# Recognition of an Aeromonas sobria DUF1566 protein by a nanobody

A surface made of loops and a helix poses a mixed chemical problem. Its nonpolar side chains invite burial, while its polar side chains and exposed peptide groups need new hydrogen-bond partners when water is displaced. The site considered here, on a DUF1566 domain-containing protein from Aeromonas sobria, is such a surface, and the binder is a nanobody (VHH).

The target sequence, which may be one domain of the protein: NAEAKLTVTYLSIGDFTPPVKGMGWNDADAYCKGLTPPGRLPTAFELQSLFINSTSATAIDQTNYEMCNTYGWPLYNKCGGGTNWYWTIQNTTTSQTTHYIVSMLSGSSKANLSSDSDPLNTTCIH

The starting nanobody: QVQLVESGGGLVQAGGSLRLSCAASGSLLNVLSVGWYRQAPGKQRELVAVILGGGKLKYADSVEGRSTISSDNAKNTVYLQLSSLKPEDTAVYYCNAIIFDEERDLDVQYYWGQGTQVTVSS

All structures and binding changes described here are computed rather than measured in the laboratory. Numbering is sequential along each chain and follows no antibody scheme.

At the start, CDR1 lies against target Leu6 and Val8 in the N-terminal loop and reaches the helix bearing Phe45, Gln48 and Ser49. CDR2 meets the target between Ile52 and Thr58, while CDR3 contacts the helix as well as target Ala59, Ile60, Gln90 and Tyr100. Each mutant is made from, and compared with, the best design so far, called the baseline.

## Y110D

The substitution modeled here is Y110D, and it appears to impair binding. Binder Tyr110, in CDR3, hydrogen-bonds to the backbone of target Ile60. Aspartate is shorter and charged, and probably cannot replace that interaction, although the mutant has no reliable pose to inspect. Tyrosine stays.

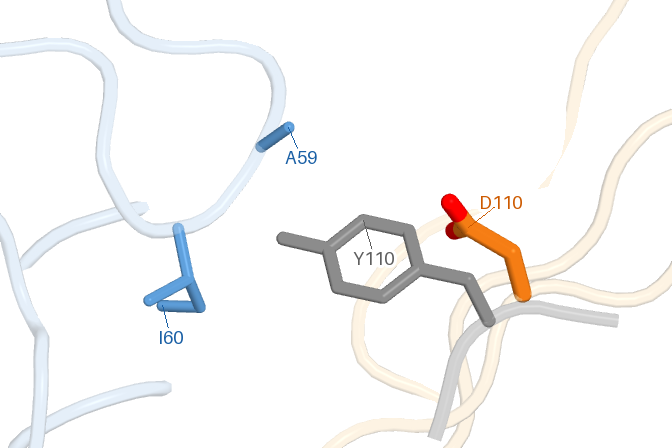
Y110D beside target Ala59 and Ile60, with the old side chain gray, the new one orange and target residues blue. The close-ups each come from a single predicted structure, whose polar contacts are dashed; only those that persist from model to model count as bonds in the text.

## V31I

Against the target, V31I is predicted to perform better than the baseline. Like valine, the new CDR1 isoleucine rests on target Leu6 and Val8 and shares a backbone hydrogen bond with Thr9. Its extra carbon may fill this nonpolar patch more fully. Although binder Leu28 leaves target Ala4 and binder Lys56 loses its bond to the target Asn53 backbone, V31I is carried forward.

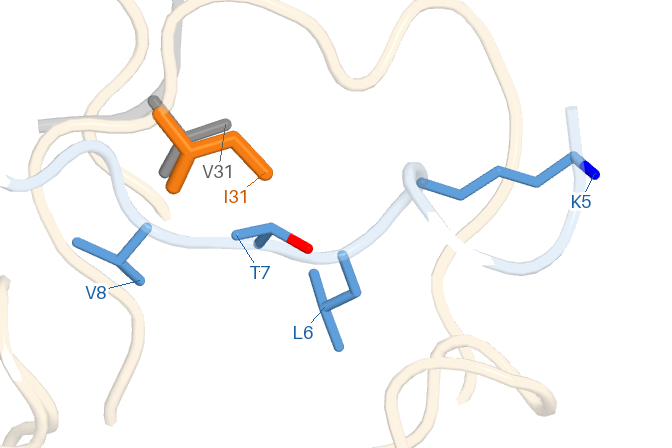
V31I with target Lys5, Leu6, Thr7 and Val8.

## K58I

In this binder, K58I sharply reduces predicted binding. Lys58 of CDR2 lies against target Thr58 and hydrogen-bonds to the backbone of target Ser56. Isoleucine cannot make that bond, which may explain why no well-defined complex emerges. The baseline is unchanged.

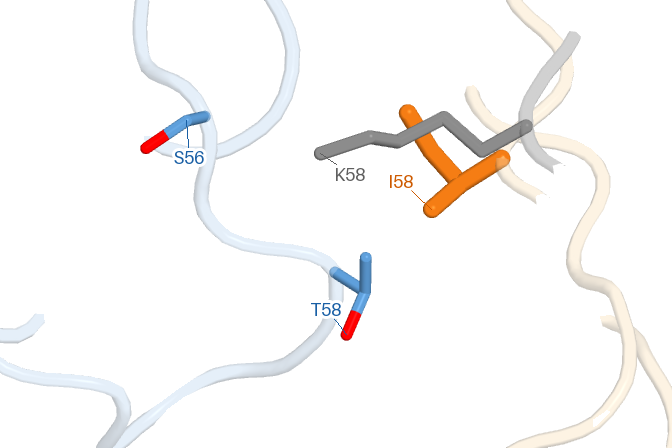
K58I beside target Ser56 and Thr58.

## G53Y

As modeled, G53Y appears to impair binding severely. Binder Gly53, in CDR2, uses its backbone to hydrogen-bond with target Asn53. An aromatic ring may crowd this close approach or disturb a turn that suits glycine, but the mutant's placement is uncertain. Glycine is retained.

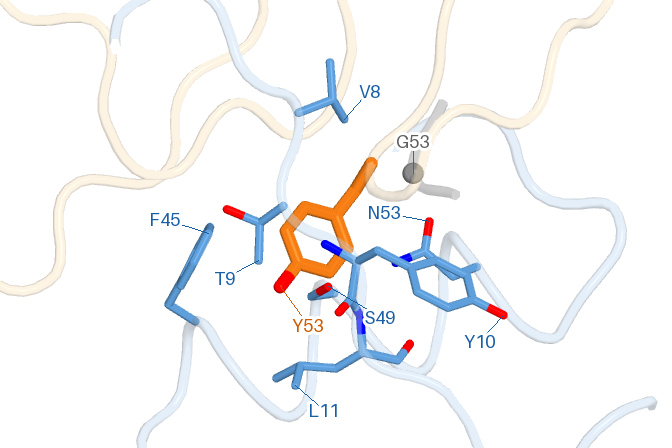
G53Y laid onto the earlier design's pose, near target Val8, Thr9, Phe45, Ser49 and Asn53.

## L32N

The L32N mutant is predicted to perform far worse than the baseline. Leu32 of CDR1 covers target Phe45, Gln48 and Ser49 on the helix. Asparagine is similar in size, but its amide is costly to remove from water and is presumably a poor partner for the phenyl ring. No dependable binding geometry is found, and leucine stays.

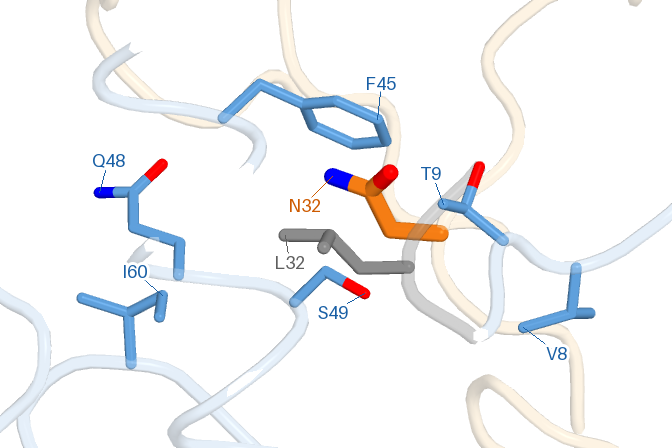
L32N laid onto the earlier design's pose, near target Phe45, Gln48, Ser49 and Ile60.

## K58L

K58L greatly reduces computed binding. Like isoleucine, leucine lacks the amino group with which binder Lys58 reaches the backbone of target Ser56, and the complex is again poorly defined. The two results suggest that, in this baseline, nonpolar contact with target Thr58 is not enough. Lysine is kept.

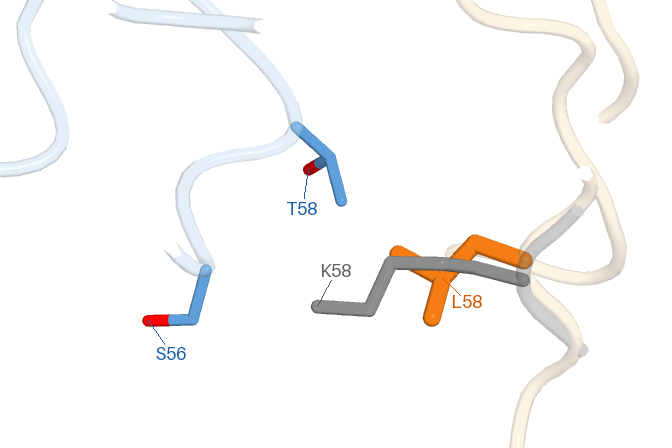
K58L beside target Ser56 and Thr58.

## I98G

Modeling I98G suggests that it enhances binding. Binder Ile98, in CDR3, touches target Ala59, whereas glycine makes no persistent contact, so the contacts do not explain the gain. Removing the branched side chain might let the loop settle more comfortably. I98G joins V31I in the baseline.

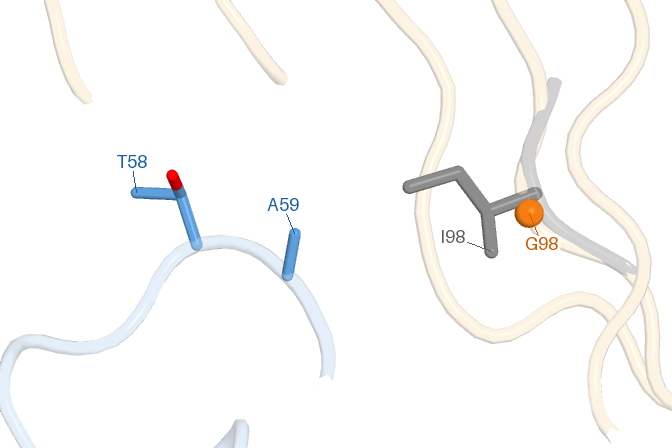
I98G near target Thr58 and Ala59.

## L52F

Against the target, L52F is expected to fare far worse than the baseline. Leu52 of CDR2 now leans on target Thr58. A larger, rigid ring may not fit there, though the mutant gives no trustworthy pose to confirm a clash. The substitution is discarded.

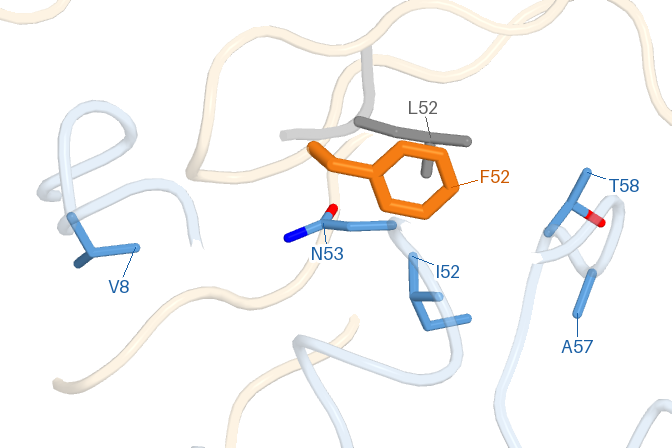
L52F with target Val8, Ile52, Asn53, Ala57 and Thr58.

## L29R

In this nanobody, L29R boosts predicted binding. Neither leucine nor arginine at this CDR1 position keeps a steady hold on the target, although binder Leu52 gains contact with target Ile52 elsewhere. The benefit may be indirect, perhaps because a charged residue suits the loop's surroundings better. L29R is carried forward.

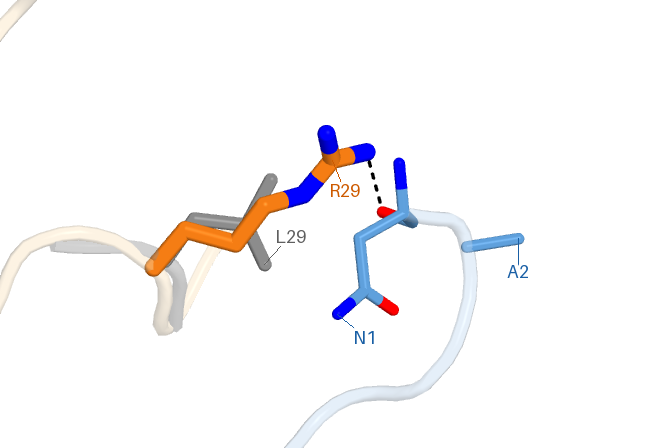
L29R with target Asn1 and Ala2.

## L52K

The modeled substitution is L52K, and it appears to enhance binding. Binder Leu52 lies against target Ile52 and Thr58. Lysine keeps the Ile52 contact and adds hydrogen bonds to the backbone of target Ile52, Thr55 and Ala57. Its flexible chain seems to supply the packing while its ammonium group satisfies carbonyl oxygens where the helix gives way to a loop.

Elsewhere, binder Leu47 meets target Thr58, and the backbone of binder Val108 bonds to target Gln48. Binder Lys56 switches from the backbone of target Thr55 to that of Asn53, and binder Leu32 loses contact with target Ile60. L52K enters the baseline.

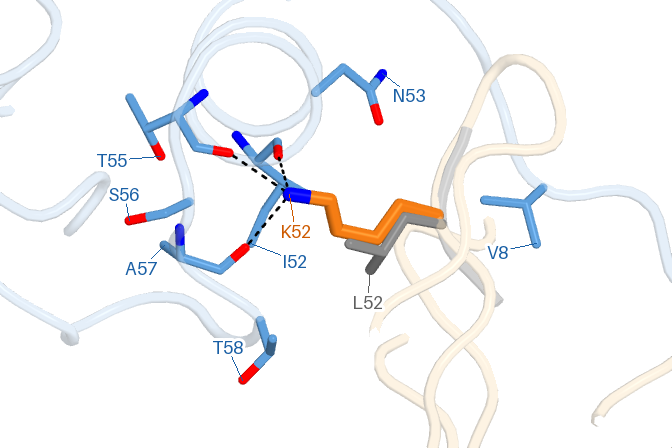
L52K with target Ile52, Asn53, Thr55, Ser56, Ala57 and Thr58.

## K58I with Lys52 present

In this background, K58I is predicted to perform about on par with the baseline. Binder Lys58 now only rests against target Thr58, with no bond to target Ser56, and isoleucine does the same. The earlier penalty may have vanished because there is no hydrogen bond left to lose and binder Lys52 secures the same target loop. With no clear gain, Lys58 remains.

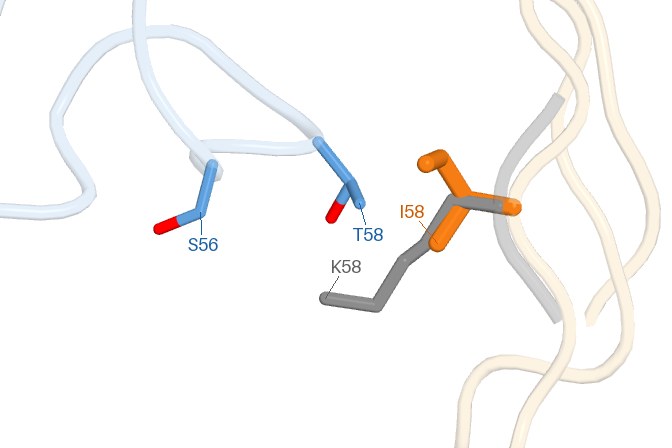
K58I in the Lys52-containing binder, beside target Ser56 and Thr58.

## S33A

S33A reduces computed binding. Serine and alanine at this CDR1 position both merely graze target Val8 and Thr58, so the effect is probably indirect. Binder Asp107 loses its contacts with target Gln48 and Ser109, and binder Leu47 leaves target Thr58. New contacts from binder Leu32, Lys52 and Asn76 to target Ile60, Thr58 and Lys5, respectively, apparently do not compensate. Serine stays.

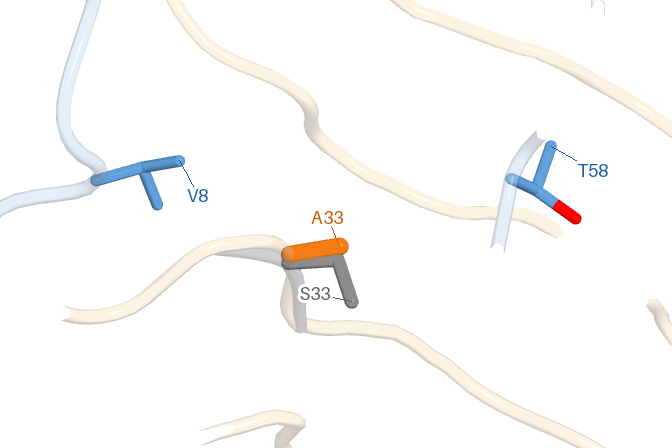
S33A with target Val8 and Thr58.

## D107Y

When D107Y is modeled, it appears to weaken binding greatly. Asp107 of CDR3 hydrogen-bonds to target Gln48 and sits against target Ser109, whereas tyrosine loses the bond and only brushes Ser109. Binder Val108 also loses its backbone bond to Gln48, suggesting that the small carboxylate helps hold this stretch against the helix. Binder Ile31 gains a backbone bond to target Thr9, but binder Leu47 leaves target Thr58. Aspartate is retained.

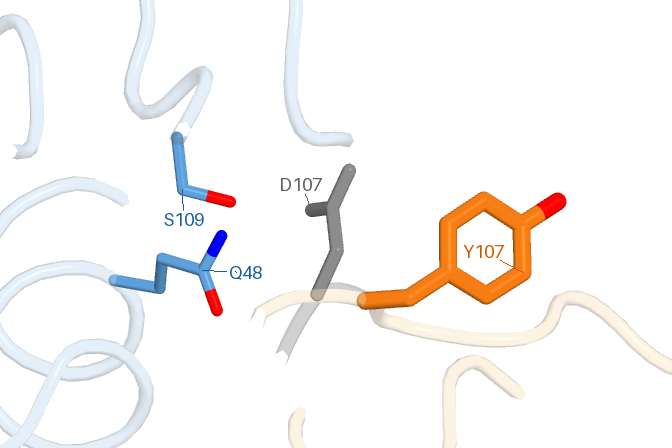
D107Y with target Gln48 and Ser109.

## L32V

The L32V mutant performs worse than the baseline in the prediction. Valine keeps leucine's contacts with target Phe45 and Ser49 but no longer reaches Gln48. Added contacts with target Ala4, Leu6 and Thr9 seem insufficient to offset this. Together with L32N, the result suggests that binder position 32 needs both nonpolar character and length. Leucine is kept.

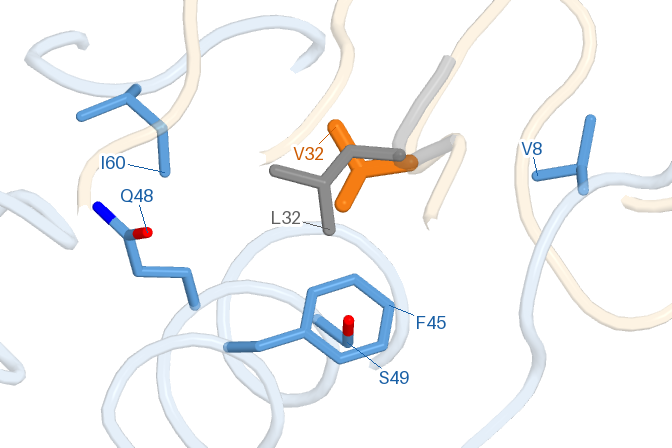
L32V with target Val8, Phe45, Gln48, Ser49 and Ile60.

## L28Y

In this binder, L28Y strongly reduces predicted binding. Leu28 of CDR1 scarcely reaches target Lys5, while tyrosine lies against it. Binder Ala24 and Leu32 also gain contacts with target Leu6 and Ile60, respectively. However, framework Asn73 trades its packing and hydrogen bond with target Leu6 for a bond to Thr7, and binder Leu47 leaves target Thr58. The ring may make its contact at the price of shifting the framework, and the baseline stands.

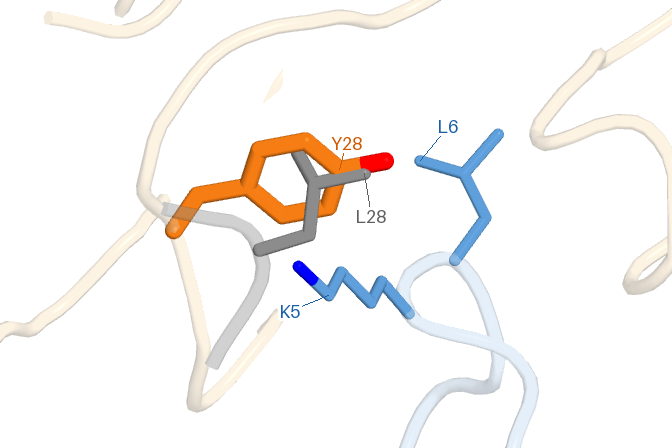
L28Y near target Lys5 and Leu6, with the old binder laid onto the new pose.

## V108D

V108D, as modeled, appears to impair binding severely. Val108 of CDR3 nestles against target Ile60 and bonds through its backbone to target Gln48, while aspartate maintains neither contact. Binder Phe100 also loses target Ala44 and Gln48, and binder Leu47 loses target Thr58. A carboxylate probably resists burial beside Ile60 and unsettles the loop. Valine stays.

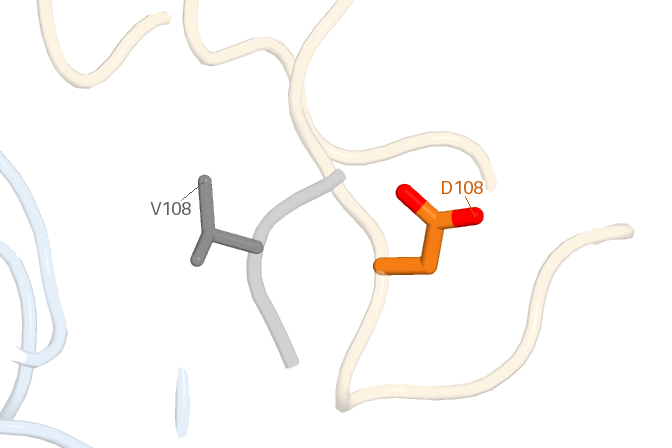
V108D with the old binder laid onto the new pose and no target residue close enough to be drawn.

## The resulting design

The best design is L29R+V31I+L52K+I98G. It is predicted to bind far better than the starting nanobody, and its interface is modeled with confidence.

Its sequence: QVQLVESGGGLVQAGGSLRLSCAASGSLRNILSVGWYRQAPGKQRELVAVIKGGGKLKYADSVEGRSTISSDNAKNTVYLQLSSLKPEDTAVYYCNAGIFDEERDLDVQYYWGQGTQVTVSS

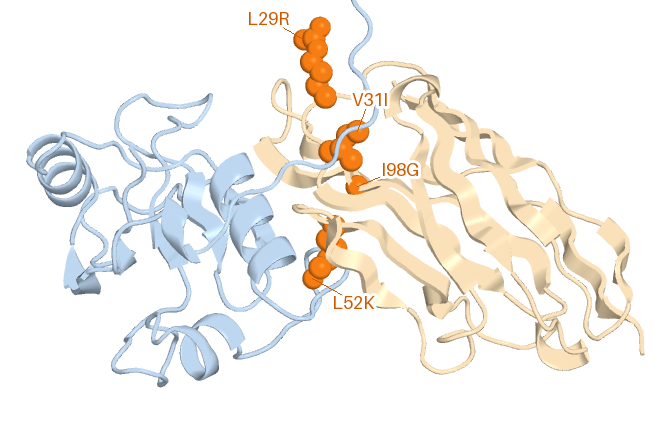
The whole final complex, with the target pale blue, the binder pale orange and side chains that differ from the start as orange spheres.

## What this target wants from a binder

The predictions favor well-sized aliphatic side chains on the target's nonpolar patches: binder Ile31 on target Leu6 and Val8, binder Leu32 on the helix at Phe45, and binder Val108 on target Ile60. Binder Phe100 also covers the helix, and framework Asn73 and Asn76 hold target Leu6, though no substitution tests these positions.

For the polar groups, the predictions favor partners with the right reach. Binder Lys52 donates hydrogen bonds to the target backbone at Ile52, Thr55 and Ala57, binder Asp107 engages target Gln48, and binder Tyr110 reaches the backbone of target Ile60. Binder position 58 prefers lysine while it bonds to target Ser56, but accepts isoleucine in the later background containing Lys52. Binder Arg29, Ser33 and Gly98 are favored despite little direct contact, for reasons that remain uncertain.

In the binder, the predictions argue against aromatic bulk at positions 28, 52, 53 and 107, aspartate at 108 or 110, and a polar or shorter side chain at 32.